The starting design is an 86-residue minibinder with three helices, set against amidase effector protein 4 of the type VI secretion system of Gammaproteobacteria. All structures and outcomes here are computed, so the effects on binding may be believable but remain unmeasured.

Target sequence: MIKFETLWKNYPEDDPCDAKNRDGDKLFGNQCAIRLSTAMKKSGVSFSTFPNKRKCWVHPSEDHILAAAELADWIAKAKMPNMLIIENVTGDKWRSKVESRTGIICFEDYYLRSDGSGGDHIDLWNGKAMTGFGSYLRTRFSIVIPSIWSDLGKSKRIRFFPIS

Starting design: NLSVKEQLERLIELLTDMIKVITALINFLKTGELDLSGVPGVKAYDEYEFEAKIGPGMSKEAAKLLIKAITEKAVEEVKEFIEKNQ

Structure prediction before any mutation:
């Protein structure tokens, strides 16, 4: 049984994957899914049922899961004892639906990447905010600054996995 | 429904967190270093949140925008509390 405090303690403060491309640049810039899967693995979660081809190939035993929405889908199907409940909290009032509770939160298609694909985010939710500074400002203070970041309330889907 | 006391306690907590962040941003404008160690609940500098819009790291332009936005939000929250409890 995973406790939120354990996930929070195990959540990496930096990017866990040091993989580089052939030019020596960081292979994965946005590591939100990797950070969460790393925290979950350190907390005793097995990812043996997650498809290996959707994990980082540079660190095959580390369970670096690359896509936020795929990790959320997997959590929803995995039937883990204290993660059986999934709440659809989509909409501009998402924060009021999750405030004061702890767990995992996933925002899907809340911005467009330069290639036109939708951007996703998955993170821990401590009852007030997510883990990173920009995410903290957006969630703790409910700030919307289009020149700096996108509005999470505009996500096409928001899922919350309560974990105490 | 929260009591007036509970609403006030939540507002004070929010404003306190806002002051901590504004202080860190002002110190960044003075020194060039962003020190978030005093902001509970922040685990990391969230580089991916800024890379979509402004690139890695904090810029002076971004810090000024954030201070302004946080200040405006603080005023809005106080006004909403007053209106709700008149």

The binder wraps around a hydrophobic stretch of the target. Its first helix lies on the target's F133 and F141, with salt bridges to E99, K128 and R140 alongside. The loop that follows covers the target's F133 and Y136 and pairs backbone to backbone with T131 and F133. The second and third helices meet the target's L137, I143, I145, I148 and W149. Each trial makes one or more swaps in the binder and is compared with the working design, the best so far.

What does L36M do, given that this loop leucine rests on the target's F133? The variant ranks about the same. Methionine keeps the contact, and the binder's V21 picks up the target's L137. Either greasy side chain seems adequate beside this ring. The starting design stays in place.

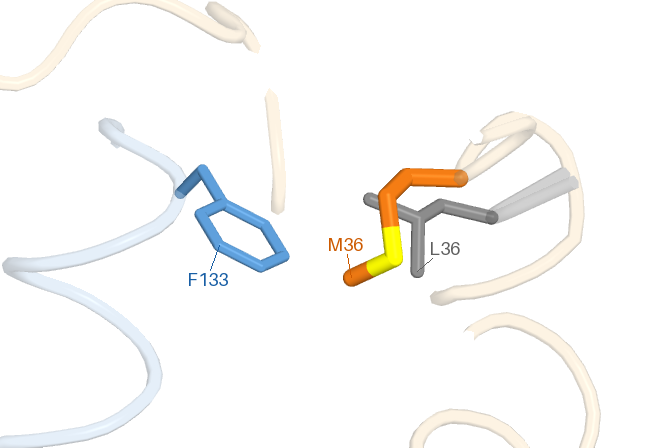
L36M beside the target's F133, with the old side chain in gray, the new one in orange and target residues in blue. Each close-up shows one of several predicted models, with close polar atoms joined by dashes; only those that persist from model to model count as bonds in the text.

In the third helix, K73 lies against the target's S142. How does K73I fare? Predicted binding is essentially unchanged, and the swap is not kept. Isoleucine touches the target's I143 instead, and the binder's D46 gains a salt bridge to the target's R35. The lysine's charge appears dispensable.

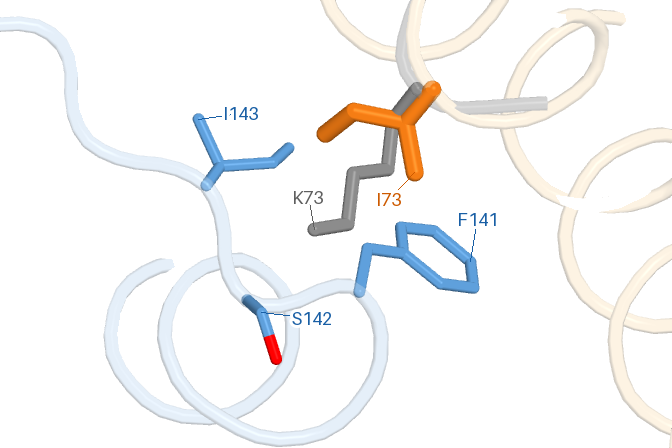
K73I with the target's F141, S142 and I143.

The binder's E13 forms a salt bridge with the target's K128, L34 grazes the target's F133, and A44 touches the target's E13 while pairing with the backbone of F133. What follows from E13S+L34K+A44Q? The design ranks far worse, and no reliable bound structure emerges. A lost salt bridge or a charge beside an aromatic ring could be responsible, but the three swaps cannot be separated.

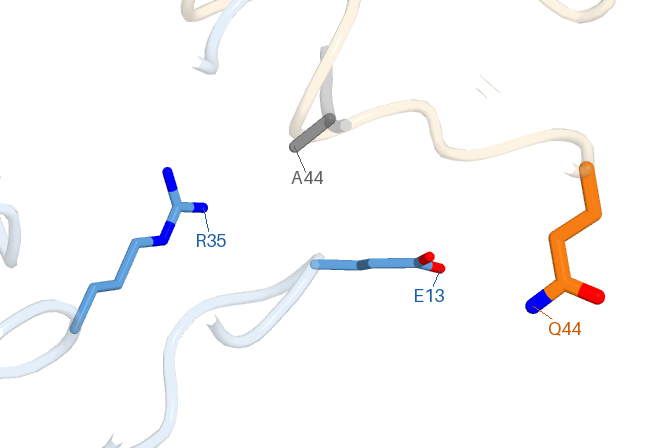
A44Q near the target's E13 and R35, with the variant superimposed on the earlier pose.

What about K43A? This loop lysine lies along the target's W8, Y11, E13 and T131, and hydrogen-bonds to the backbones of W8 and T131. The modelled interaction gets much weaker, leaving the binder's placement uncertain. Alanine can still offer its backbone, so the likely loss is the lysine side chain, whose long stem packs while its amino tip reaches W8.

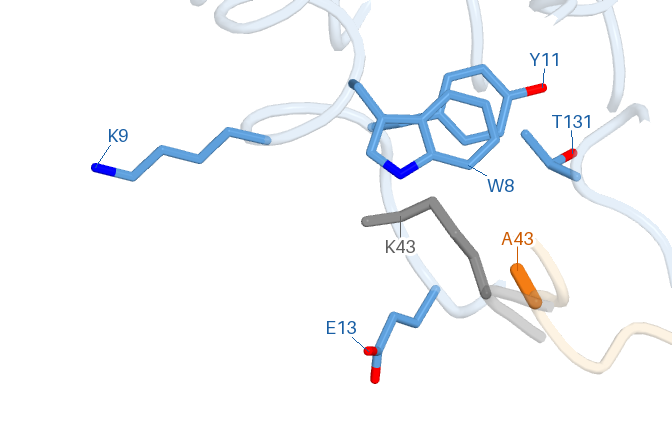
K43A with the target's W8, K9, Y11, E13 and T131.

Take L36V+K43Y+L65W, which changes that same lysine, the leucine on the target's F133 and a third-helix leucine on the target's I148. Where does it rank? It falls far lower, with no dependable pose. Given the alanine result, K43Y is a natural suspect, since a rigid ring cannot copy lysine's flexible reach and charge. The other swaps may also contribute.

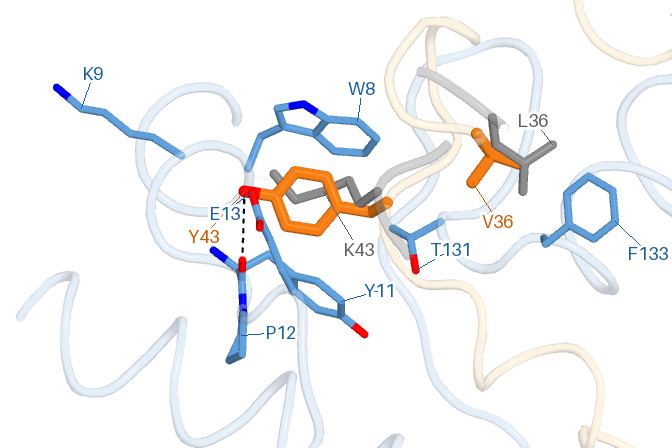
K43Y and L36V with target residues including W8, Y11, T131 and F133.

The binder's K53 touches the target's S147 and I148, M58 touches F133, and K73 touches S142. What does K53S+M58K+K73M do? Predicted binding is much weaker. S53 stays on the target's I148 and hydrogen-bonds to W149, but K58 has no lasting contact and M73 only brushes the surface. The binder's L14, F50 and A69 each lose a partner too. Replacing methionine with a charged residue beside F133 is a plausible cause, though untested alone.

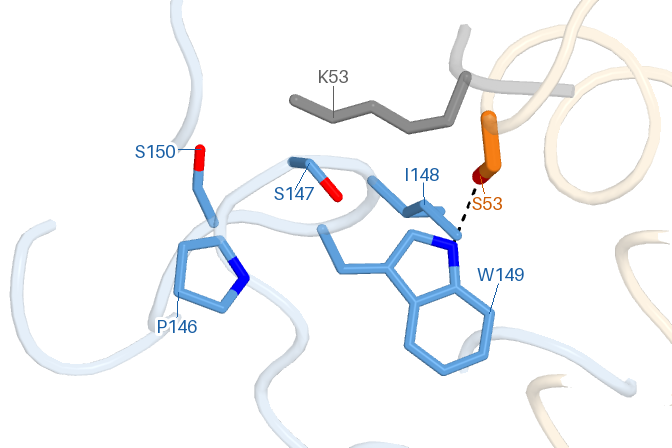
K53S with the target's P146 through S150.

How does Y48G+K53E+L66E compare, where the binder's Y48 meets the target's N30, K53 meets S147 and I148, and L66 sits on L137 and W149? It ranks much worse, and the complex cannot be modelled with confidence. Glutamate at 66 would put a charge among hydrophobic groups, and glycine could loosen the second helix, but neither explanation is isolated.

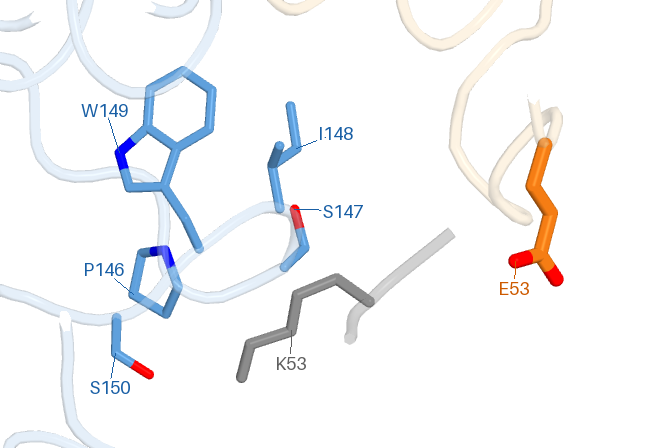
K53E near the target's P146 through S150, with the variant overlaid on the earlier pose.

In the first helix, D17 forms a salt bridge with the target's R140 and touches F141. What comes of D17L? Predicted binding weakens. Leucine packs against both residues, while the binder's E13 takes up a salt bridge with R140 and its L14 loses touch with that arginine. The rearrangement apparently cannot replace an acid at position 17, so the aspartate stays.

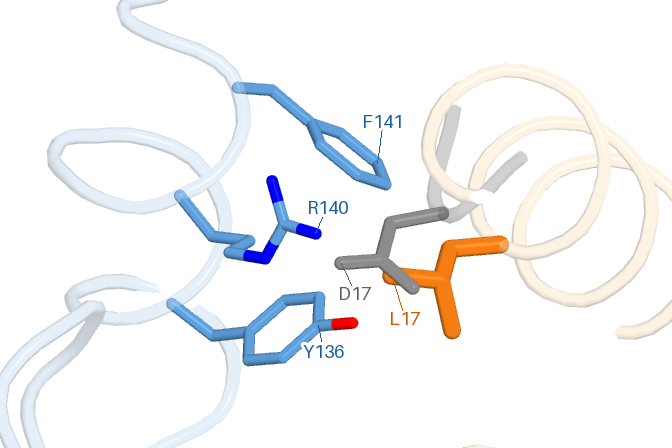
D17L with the target's Y136, R140 and F141.

What comes of A44H, at the loop alanine that touches the target's E13 and pairs with the backbone of F133? The variant ranks far better and becomes the working design. H44 keeps those contacts, extends to the target's Y11, R35, T131 and G132, and hydrogen-bonds to T131 and the backbone of G132. Its backbone also pairs with T131, although alanine does that in some variants that show no gain. The likely advantage is therefore the ring, which fills space that alanine leaves empty and suits its polar surroundings.

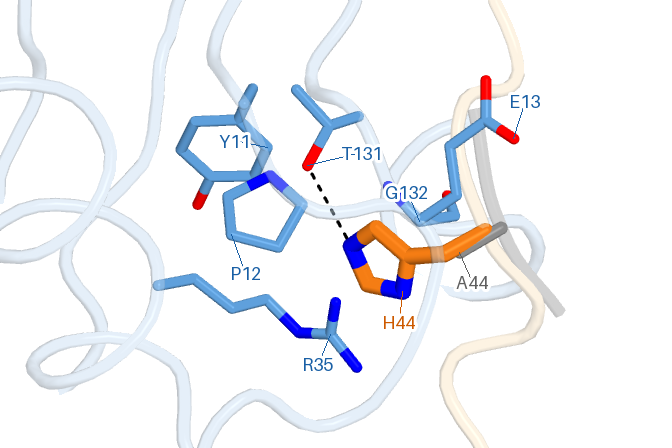
A44H with the target's Y11, P12, E13, R35, T131 and G132.

With H44 carried forward, the binder's L66 touches the target's L137, I148 and W149. How does L66V rank? It comes out about level and is not adopted. Valine keeps the target's L137 and trades the other partners for I145, while the binder's A69 gains I143. This patch seems to accept a smaller side chain that is still hydrophobic.

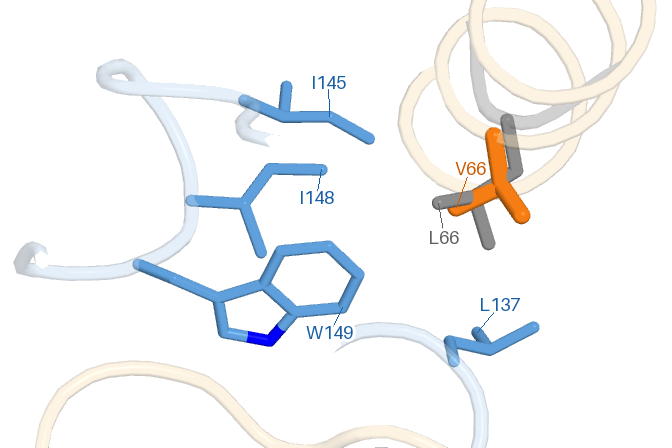
L66V with the target's L137, I145, I148 and W149.

The binder's K73 still rests on the target's S142. What does K73Y change? The modelled interaction is about as strong as before, so lysine remains. Tyrosine packs on the target's F141 and S142 and hydrogen-bonds to R95, while the binder's D17 slips off F141 and gains a salt bridge with K128. As with isoleucine, new contacts bring no clear benefit, suggesting a tolerant position.

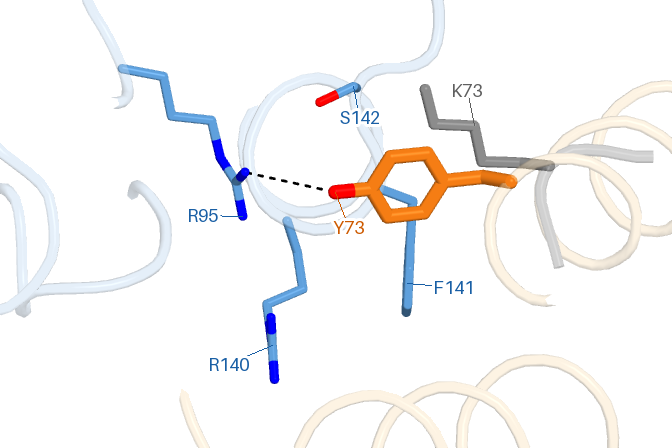
K73Y with the target's R95, R140, F141 and S142.

The binder's D17 pairs with the target's R140, F50 nestles among F133, G134, I148 and W149, and A69 touches I145. What is the effect of D17Q+F50N+A69W? Predicted binding drops sharply, and no trustworthy pose is found. Together the swaps remove a charge, strip an aromatic group from a hydrophobic site and add bulk where alanine fits. Any of these might matter.

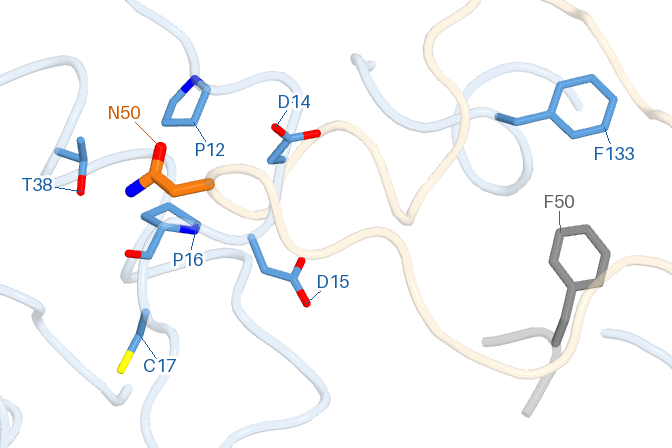
F50N overlaid on the earlier pose, with target residues including P12, D15, P16 and F133.

In the working design, the loop residue D46 has no persistent target contact. How does D46P fare? It ranks lower and is set aside. Proline makes no steady contact either, but the binder's Y48 loses the target's N30, and F50 loses I148. Proline restricts the backbone and lacks an amide hydrogen, so it may disturb the approach to the second helix.

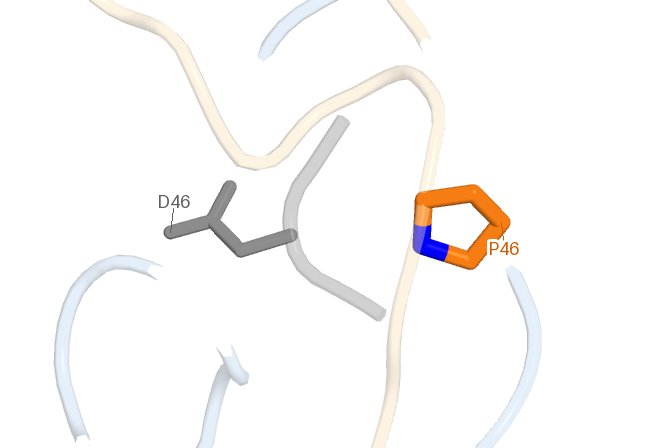
D46P with the earlier binder laid onto the new pose and no target residue close enough to draw.

And D46Q, at that same unengaged aspartate? The ranking is about the same, and the working design is unchanged. Glutamine reaches the target's D15 and R35, and the binder's I54 gains F133. This supports the idea that proline's cost comes from the backbone rather than the lost charge.

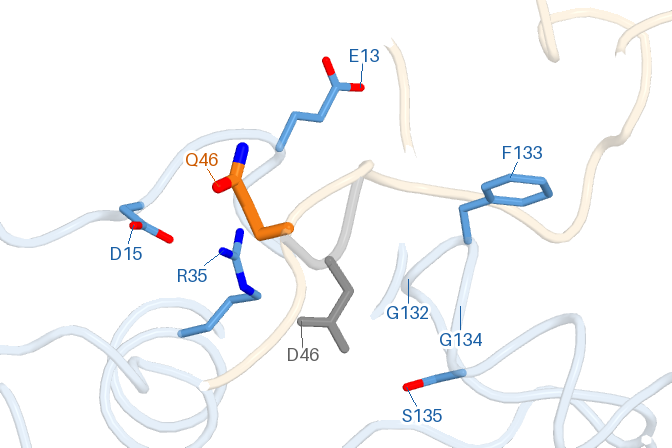
D46Q with the target's E13, D15, R35 and G132 through S135.

What happens with D17R+L25M+V42S, where the binder's D17 pairs with the target's R140, L25 touches F133, and V42 covers F133 and Y136? The modelled interaction becomes far weaker, with no well-defined placement. Arginine would face another positive charge, and serine would give the aromatic rings less cover. Both are reasonable suspects, but their shares are unknown.

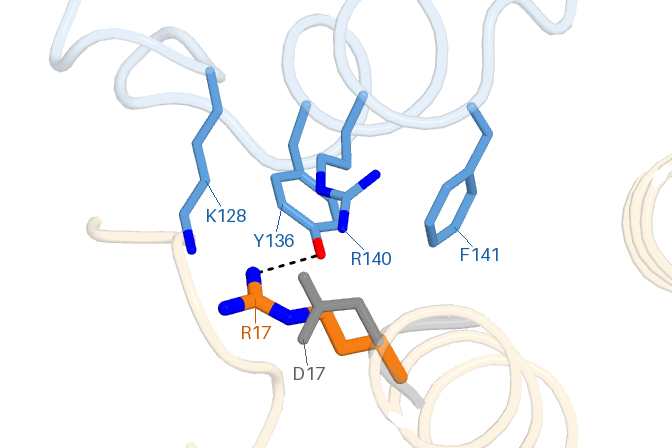
D17R with the target's K128, Y136, R140 and F141.

The binder's K43 lies along the target's W8, Y11 and T131, Y48 touches G29 and N30, and K53 touches I148. Where does K43G+Y48D+K53D land? It ranks far lower. G43 retains only the backbone bond to the target's T131, D48 hardly reaches N30, and D53 has no stable contact. This fits the earlier inference that backbone pairing alone is insufficient at 43, although the aspartates could share the blame.

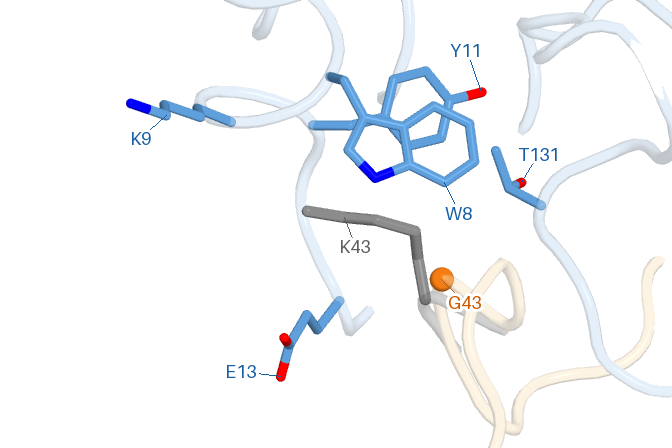
K43G with the target's W8, K9, Y11, E13 and T131.

Now consider Y48D+K53A+I54F, with Y48 on the target's G29 and N30, and both K53 and I54 on its I148. How does this compare? Predicted binding is stronger, and all three swaps enter the working design. D48 touches the target's N30 and hydrogen-bonds to Y111, A53 stays on I148, and F54 makes no sustained target contact. The binder's D46 gains hydrogen bonds to the backbones of the target's F133 and G134, although F50 and L65 lose I148. The loop and second helix may be seated better, but no single swap can be credited. Y48D is evidently acceptable here, which points toward K43G or K53D in the previous trial.

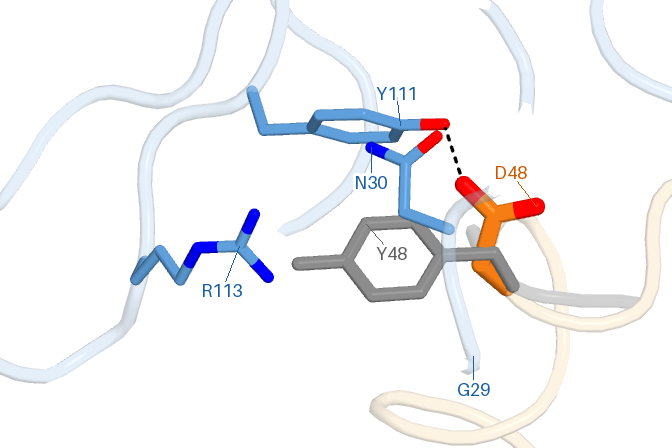
Y48D with the target's G29, N30, Y111 and R113.

In the third helix, I70 packs against the target's F141. What does I70K do? The variant ranks much lower, its position on the target is unresolved, and isoleucine is retained. Lysine probably brings a charge into the hydrophobic cluster that the first and third helices form around F141, which could upset both the interface and the binder's own packing.

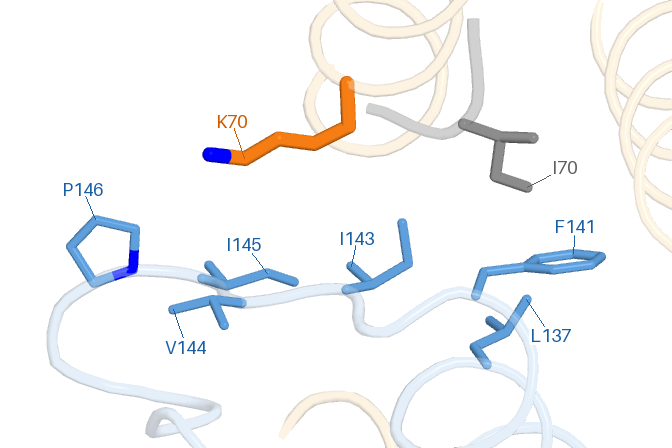
I70K superimposed on the earlier pose, with the target's L137, F141 and I143 through P146.

The best design overall carries A44H+Y48D+K53A+I54F. It ranks far better than the start, and its interface is predicted with confidence.

Final design: NLSVKEQLERLIELLTDMIKVITALINFLKTGELDLSGVPGVKHYDEDEFEAAFGPGMSKEAAKLLIKAITEKAVEEVKEFIEKNQ

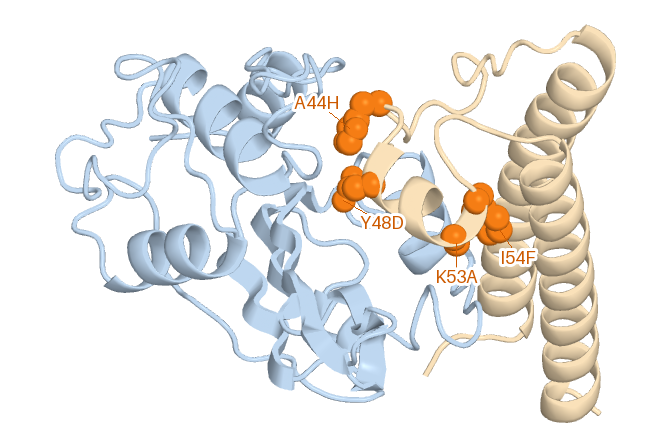
The whole final complex, with the target in pale blue, the binder in pale orange and the side chains that differ from the start as orange spheres.

For this target, the predictions favor a binder loop that pairs with the backbone at the target's T131 and F133, with a long, positively charged lysine at binder position 43 reaching W8 and a histidine at 44 packing and hydrogen-bonding around T131 and G132. They also favor an acid at 17, opposite the target's R140.

Hydrophobic side chains carry much of the remaining modelled interface. The binder's V21, L36, V42, F50 and M58 surround the target's F133, L14, M18 and I70 cover F141, and L66 meets L137 and W149, though many of these are never changed alone. D48, A53 and F54 are favored as a set. There is some latitude at binder positions 36 and 66 for other hydrophobic residues, at 46 for glutamine, and at 73 for isoleucine or tyrosine.

The predictions argue against shortening K43, trading D17 for a hydrophobic residue, putting proline at 46 or placing lysine at 70. Less certainly, because the evidence comes from combined swaps, they discourage charged or polar replacements elsewhere on the binder's hydrophobic face.